The target is a DUF2007 domain-containing protein from Armatimonadota, or possibly one domain of it.

Target sequence: MRWRILGAEERSRIGQFVAVAVAGDDMTATLVRDYLRTHGVAANFPPVTYIFRVIPEGTHIWVHYDDEADALGLLRQLEMEWYTES

Starting minibinder sequence: SEEEREEVLEELREIIEELSEKAEERSEEIAEEFDRYADDFIDDIEENFPDKAEEFKDDLIAFLFFIFDFVVWRYSQ

Co-folded model of the target and the binder:
């Protein structure tokens, strides 16, 4: 299962929400979303961003832009755990 | 089509009205914040999503409920 943190130029916005990660499949997107949710960051991955000129490499995970910094920190921690255990 | 796009937008606006009433049951502030978030969402959809709204209607509805849950959570604490 593969996902990655979106770089600054890739973090598109819809309304007051920003995409912070992209996952290659729905199972992976669910795991990333649930990790954020477990740590207090509301997150979801509707495919709407696929249409709005974001990178078409999979399912984008969205958070509120006030949570962007916290989400990125949590995702960096998850990335370390994910690839260390693989 | 344009006609199908307008039907999706109308359905989204109907759901927004229902959610706004539910938000108002919590407080006027929550309803005002939800209306502002929902307006921003609709504006972005109208500007950037005119020819695919029908294809992604369920995902747009899911995102709208995500917005509602977020606003309730953010402004109830």
């Amino acid at each position: 299962m593969r996902w990655r943190i979106l770089g600054a130029e890739e973090r598109s916005r819809i309304g007051q929400f920003v995409a912070v990660a992209v996952a290659g499949d729905d199972m992976t997107a669910t795991l990333v979303r649930d990790y954020l949710r477990t740590h207090g960051v509301a997150a979801n991955f509707p495919p709407v961003t696929y249409i709005f000129r974001v990178i078409p490499e999979g399912t984008h995970i969205w958070v509120h832009y006030d949570d962007e910094a916290d989400a990125l920190g949590l995702l960096r921690q998850l990335e370390m755990e994910w690839y260390t255990e693989s | 089509s344009e006609e199908e796009r307008e039907e999706v937008l109308e359905e989204l606006r109907e759901i927004i009205e229902e959610l706004s009433e539910k938000a108002e049951e919590r407080s006027e502030e929550i309803a005002e914040e939800f209306d502002r978030y929902a307006d921003d969402f609709i504006d972005d959809i109208e500007e950037n999503f005119p020819d695919k709204a029908e294809e992604f209607k369920d995902d747009l509805i899911a995102f709208l409920f995500f917005i509602f849950d977020f606003v309730v959570w953010r402004y109830s604490q």

All structures and outcomes here are computed, and none has been measured experimentally.

Round 1 makes the replacement I67L in the binder's third helix, where isoleucine rests against the target's F17. The variant comes out behind the starting design in the prediction. It has no reliable docked arrangement, so its contacts cannot be read. Leucine is equally large and hydrophobic but branches differently, which suggests that shape matters here. The starting design remains the parent sequence.

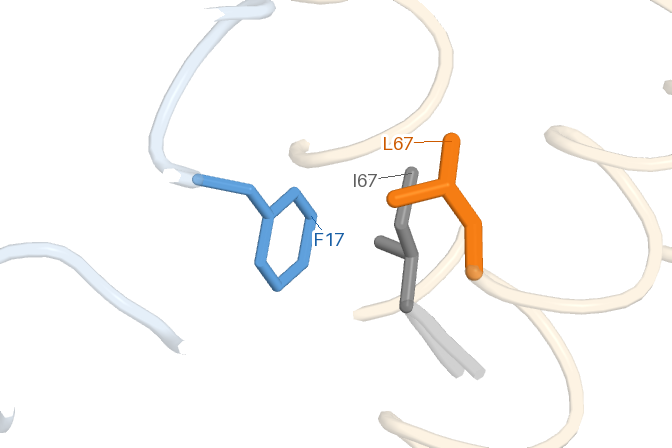
I67L is shown beside target F17, with the old side chain gray, the new one orange and the target's residues blue. Each close-up shows one of several predicted models, with close polar atoms joined by dashes; the text follows the consensus of the predictions, so the two can differ.

Round 2 tests Y37L in the second helix, where tyrosine lies against the target's Q16, F17 and H64. The prediction puts this variant far ahead. Leucine keeps Q16 and F17 and gives up H64, so a compact nonpolar group may fit this site better than a long ring with a hydroxyl. Y37L enters the parent sequence.

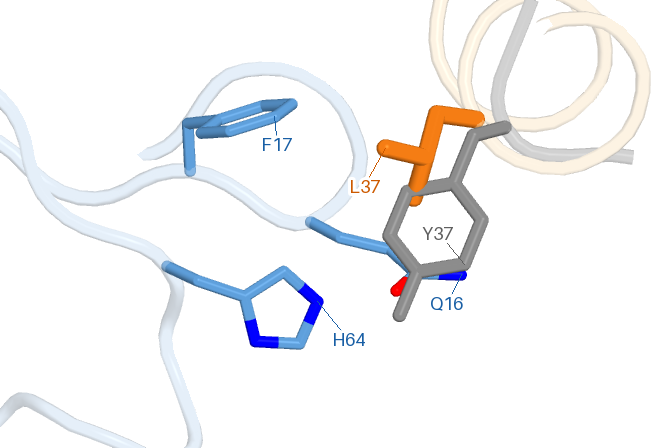
Y37L is shown with target Q16, F17 and H64.

Round 3 introduces D58Q at a third-helix aspartate with no lasting target contact. The result comes out behind in the prediction. Glutamine makes no lasting contact either, but the binder's F56, D59 and F63 lose their packing against the target's I51, V48 and P46, respectively. The effect appears indirect, perhaps a change in how the helix meets that target loop.

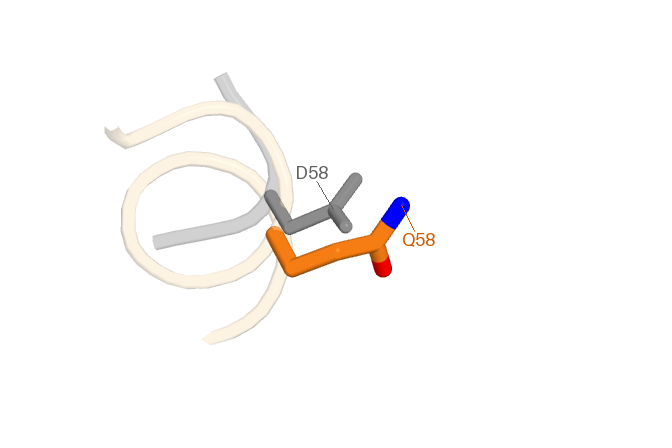
D58Q is shown with no target residue near enough to draw.

In round 4, F70H replaces a third-helix phenylalanine that touches the target's F17, A42 and H64. This design comes out ahead in the prediction. Histidine retains only F17, so the contacts do not explain the gain, although a smaller, more polar ring may suit a partly exposed position. The parent sequence now carries Y37L + F70H.

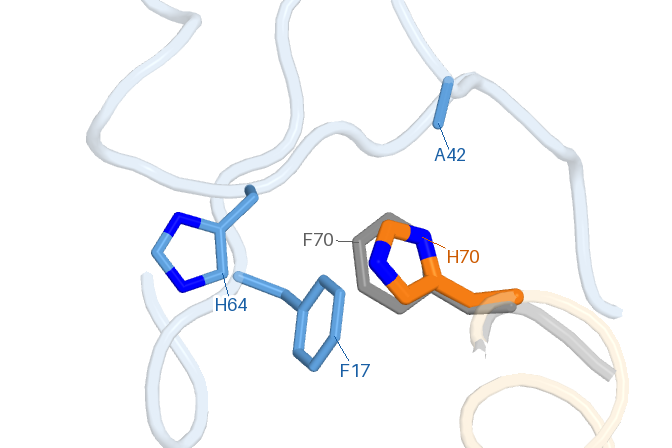
F70H is shown with target F17, A42 and H64.

Round 5 tries D59Y in the third helix. In the current parent sequence, this aspartate lies against the target's V48 and I51 and hydrogen-bonds to T49 and to the backbone of T49 and Y50. Tyrosine comes out far behind in the prediction. It touches the target's P46 and I51 and forms a hydrogen bond with W62, while the binder shifts. Binder D44 and F49 gain packing on target G15 and I14, but binder A62, F63 and F66 lose packing on target P46 or P47. The new contacts seem a poor exchange for a carboxylate anchored in the loop.

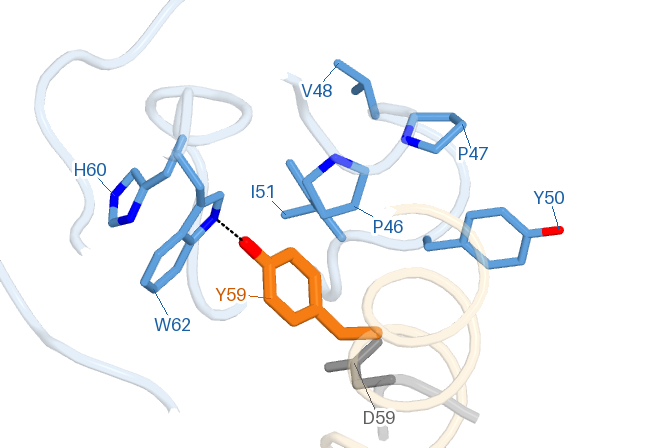
D59Y is shown with target P46, P47, V48, Y50, I51, H60 and W62.

Round 6 places D59P at the same aspartate, with its hydrogen bonds to the target's T49 and Y50. The prediction leaves it behind the parent sequence. Proline only grazes the target's P47 and V48. Its side chain cannot form hydrogen bonds, which probably explains the loss, and it may also strain the helix.

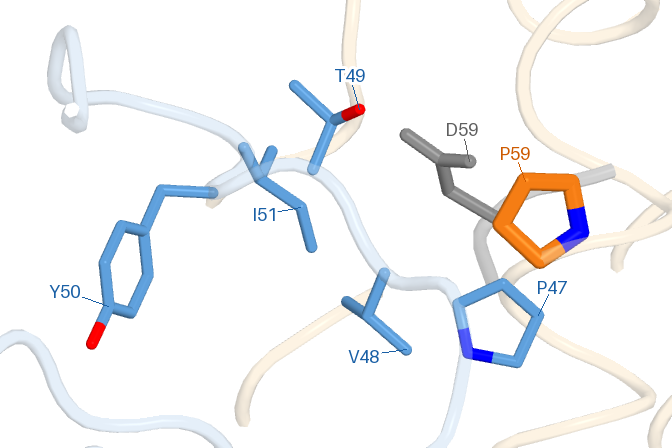
D59P is shown with target P47, V48, T49, Y50 and I51.

Round 7 tests D59T, exchanging that loop-bound carboxylate for a small side chain with a hydroxyl. It comes out behind in the prediction. Threonine preserves the packing on the target's V48 and I51 but none of the hydrogen bonds. Polarity alone seems insufficient, and the loop may need aspartate's charge and geometry.

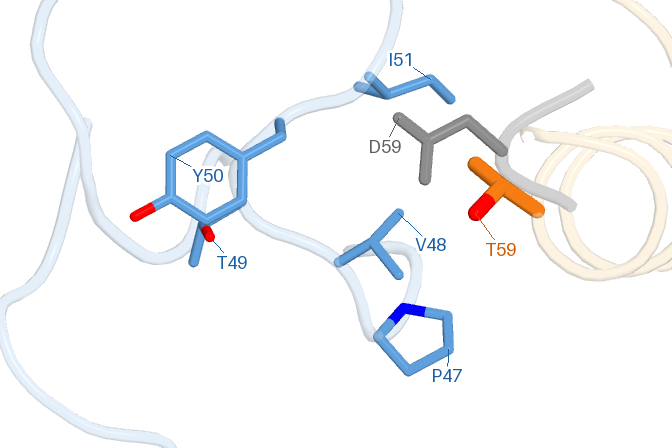
D59T is shown with target P47, V48, T49, Y50 and I51.

In round 8, L37R replaces the binder leucine that sits against the target's Q16 and F17. Arginine falls far behind in the prediction, and the complex cannot be modelled with confidence. A long, charged side chain is probably ill suited to this spot. Together with the original tyrosine, it points to a preference for something compact and nonpolar.

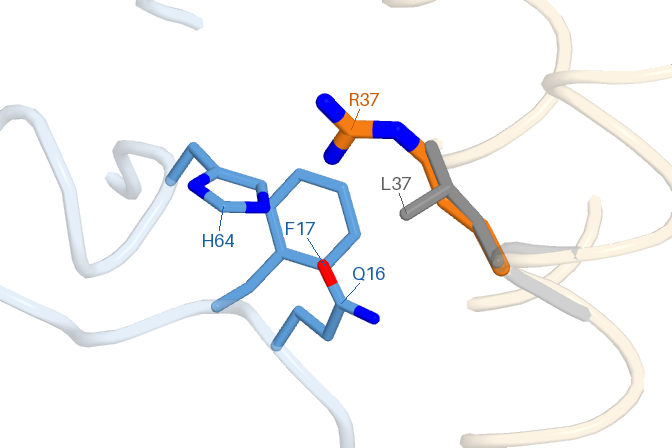
L37R, laid onto the earlier design's pose, is shown with target Q16, F17 and H64.

Round 9 makes F66Y in the third helix, where phenylalanine nestles among the target's F17, N44, P46 and W62. The variant comes out far behind in the prediction. No dependable binding arrangement emerges. Since tyrosine adds only a hydroxyl, the site may lack either room for that group or a hydrogen-bonding partner.

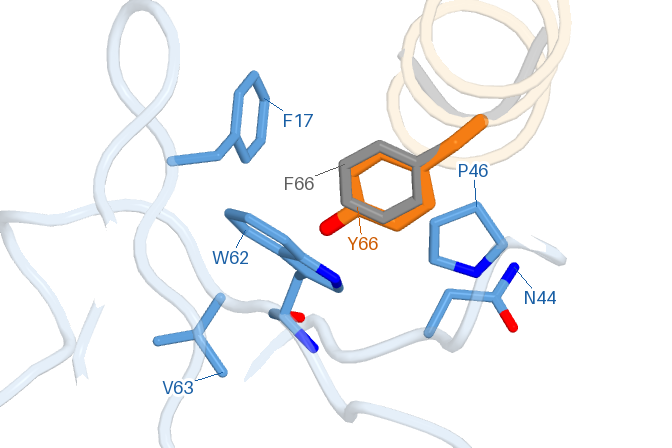
F66Y, laid onto the earlier design's pose, is shown with target F17, N44, P46, W62 and V63.

Round 10 introduces I45P in the second helix, where isoleucine just brushes the target's I14. The prediction places it far behind. Proline has no persistent target contact, and binder D44 loses its hydrogen bond to the backbone of target G15. Binder P50 and D59 form new contacts with target I51, as does binder F63 with target F52. Proline lacks the backbone NH that a helix uses, so it probably distorts the segment holding D44.

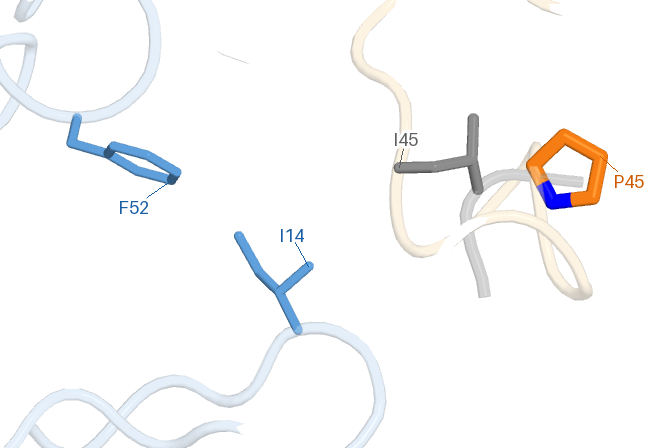
I45P is shown with target I14 and F52.

Round 11 tests F41H, also in the second helix, at a phenylalanine resting on the target's I14. Histidine comes out far behind in the prediction, leaving the binder's placement uncertain. The same exchange helped at position 70, but against isoleucine a larger, fully nonpolar ring appears to be needed.

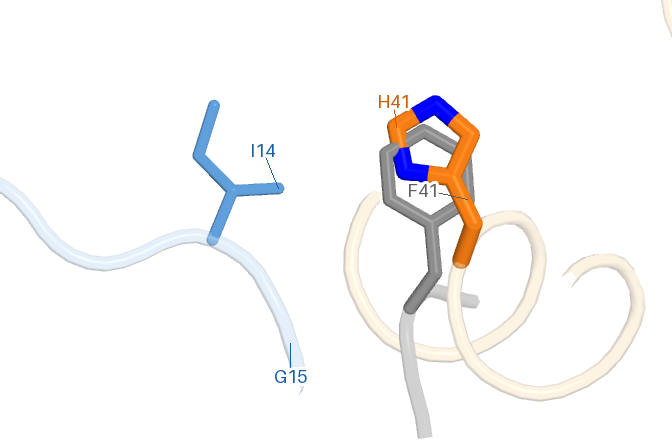
F41H is shown with target I14 and G15.

Round 12 brings D59W to the aspartate that touches the target's V48 and I51 and hydrogen-bonds to T49 and Y50. This variant comes out behind in the prediction. Tryptophan spreads over the target's I14, P46, V48, T49, Y50 and W62, and binder H70 gains contact with target A42. Like tyrosine, proline and threonine, however, it loses the hydrogen bonds to the loop, and broader packing apparently cannot make up for them.

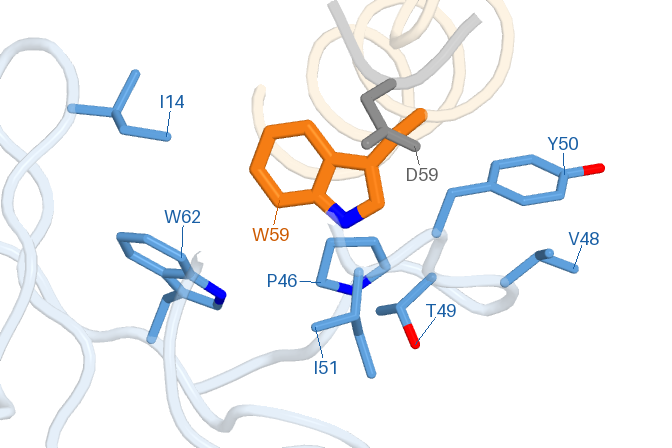
D59W is shown with target I14, P46, V48, T49, Y50, I51 and W62.

In round 13, D44L replaces the second-helix aspartate that hydrogen-bonds to the backbone of the target's G15. The prediction sets it far behind and offers no trustworthy docking. Leucine's side chain cannot accept a hydrogen bond, so the replacement probably removes a polar anchor and leaves the target backbone without its partner.

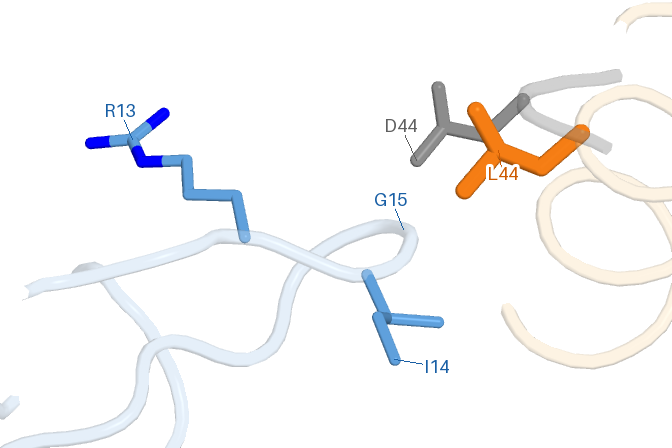
D44L is shown with target R13, I14 and G15.

Round 14 makes L60M at a third-helix leucine that has no consistent contact with the target. Methionine comes out ahead in the prediction. It has no consistent contact either, although binder D44 now also packs against target G15. The flexible side chain may let the binder's helices settle more favorably, but the contacts do not establish a cause. The parent sequence becomes Y37L + L60M + F70H.

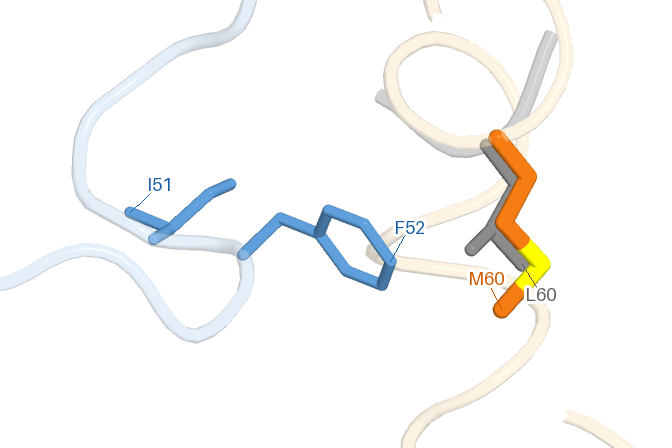
L60M is shown with target I51 and F52.

Round 15 tries F66M at the binder ring surrounded by the target's F17, N44, P46 and W62. It comes out behind in the prediction. Methionine keeps all of these except P46, while binder F56 loses target I51 and binder F63 loses target P46. Taken with the tyrosine result, this suggests that the site prefers a flat ring with no polar group.

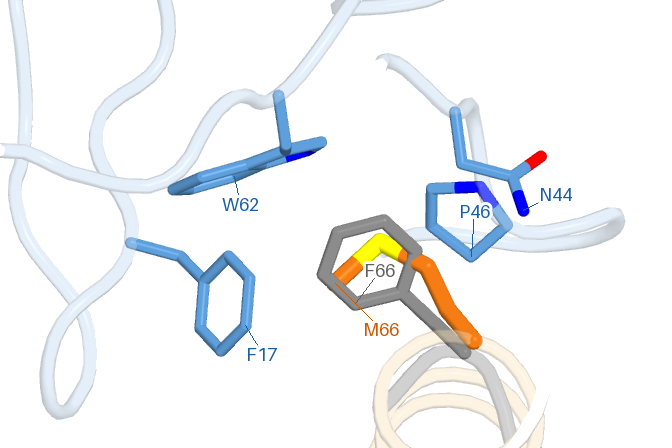
F66M is shown with target F17, N44, P46 and W62.

Round 16 applies D58Q to the updated parent sequence, in which the aspartate still has no stable target contact. This time the prediction puts it far behind. Glutamine likewise stays clear of the target, and binder D44 loses its packing against target G15. Both tests point to an indirect role for the aspartate, though the contacts leave the size of this loss unexplained.

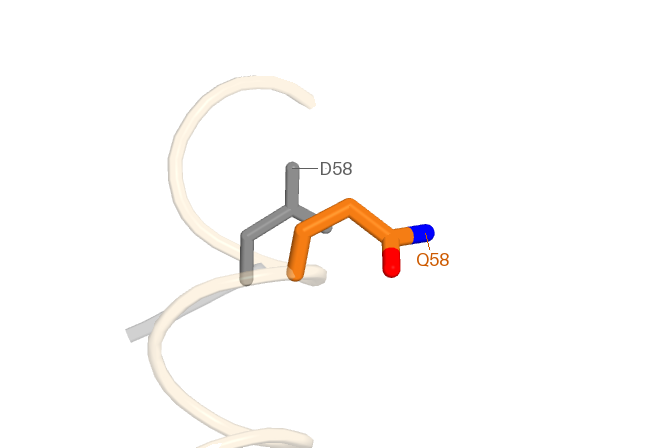
D58Q is shown with no target residue within drawing distance.

Round 17 tests M60F at the binder methionine, which makes no sustained contact with the target. The variant comes out far behind in the prediction. Phenylalanine makes none either, although binder F49 gains contact with target Y50. Methionine is more flexible than leucine or phenylalanine, and the bulky ring may crowd the binder's own packing.

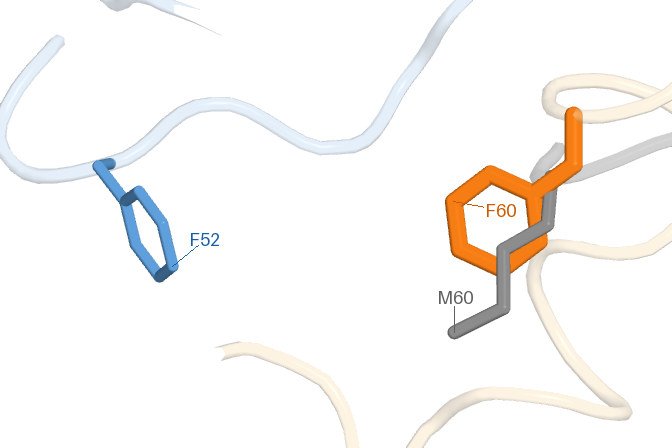
M60F is shown with target F52.

Round 18 introduces E55W at a third-helix glutamate that does not regularly touch the target. The prediction leaves tryptophan behind the parent sequence. It reaches the target's Y50, but this added contact may not repay the cost of putting a large hydrophobic group where a charged, helix-favoring residue stood.

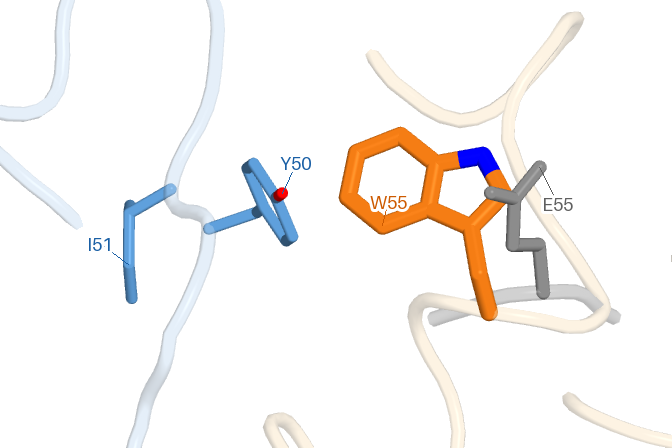
E55W is shown with target Y50 and I51.

Round 19 makes N48Y in the second helix, at an asparagine without a lasting target contact. Tyrosine comes out far behind in the prediction. Its ring lies against the target's R53, a pairing that is often favorable, so the contacts do not account for the loss.

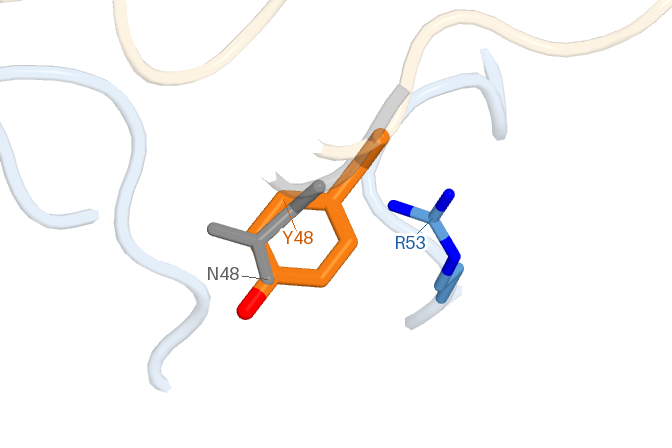
N48Y is shown with target R53.

The best design overall carries Y37L + L60M + F70H. It comes out far ahead of the starting design in the prediction, and its interface is modelled with confidence.

Final minibinder sequence: SEEEREEVLEELREIIEELSEKAEERSEEIAEEFDRLADDFIDDIEENFPDKAEEFKDDMIAFLFFIFDHVVWRYSQ

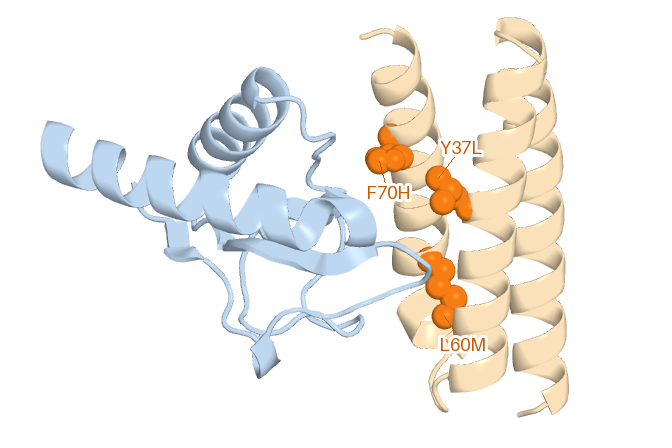
The final complex is shown with the target pale blue, the binder pale orange and the side chains that differ from the start as orange spheres.

The predictions favor a binder that covers the target's F17 and its neighbors with closely fitting, mostly nonpolar side chains. On the binder, this means compact leucine at 37, β-branched isoleucine at 67 and phenylalanine at 66, with the smaller, more polar histidine preferred at 70. Binder F41 supplies a nonpolar ring for target I14. Binder F63, never itself replaced, spans target I14, F17, P46 and W62.

Around this patch, the predictions favor polar anchors: binder D44 for the backbone of target G15, and binder D59 for the target loop at T49. Binder R36 and D40 also hydrogen-bond to target Q16, though their importance is untested. Positions without direct contact matter too, with aspartate preferred at 58 and flexible methionine at 60.

The predictions disfavor replacing either anchoring aspartate, placing proline in the contacting helices, and introducing arginine at binder position 37, histidine at 41 or tyrosine at 66. Large aromatics at 48, 55, 59 or 60 are also best avoided, since these variants fall behind even as they gain new contacts with the target.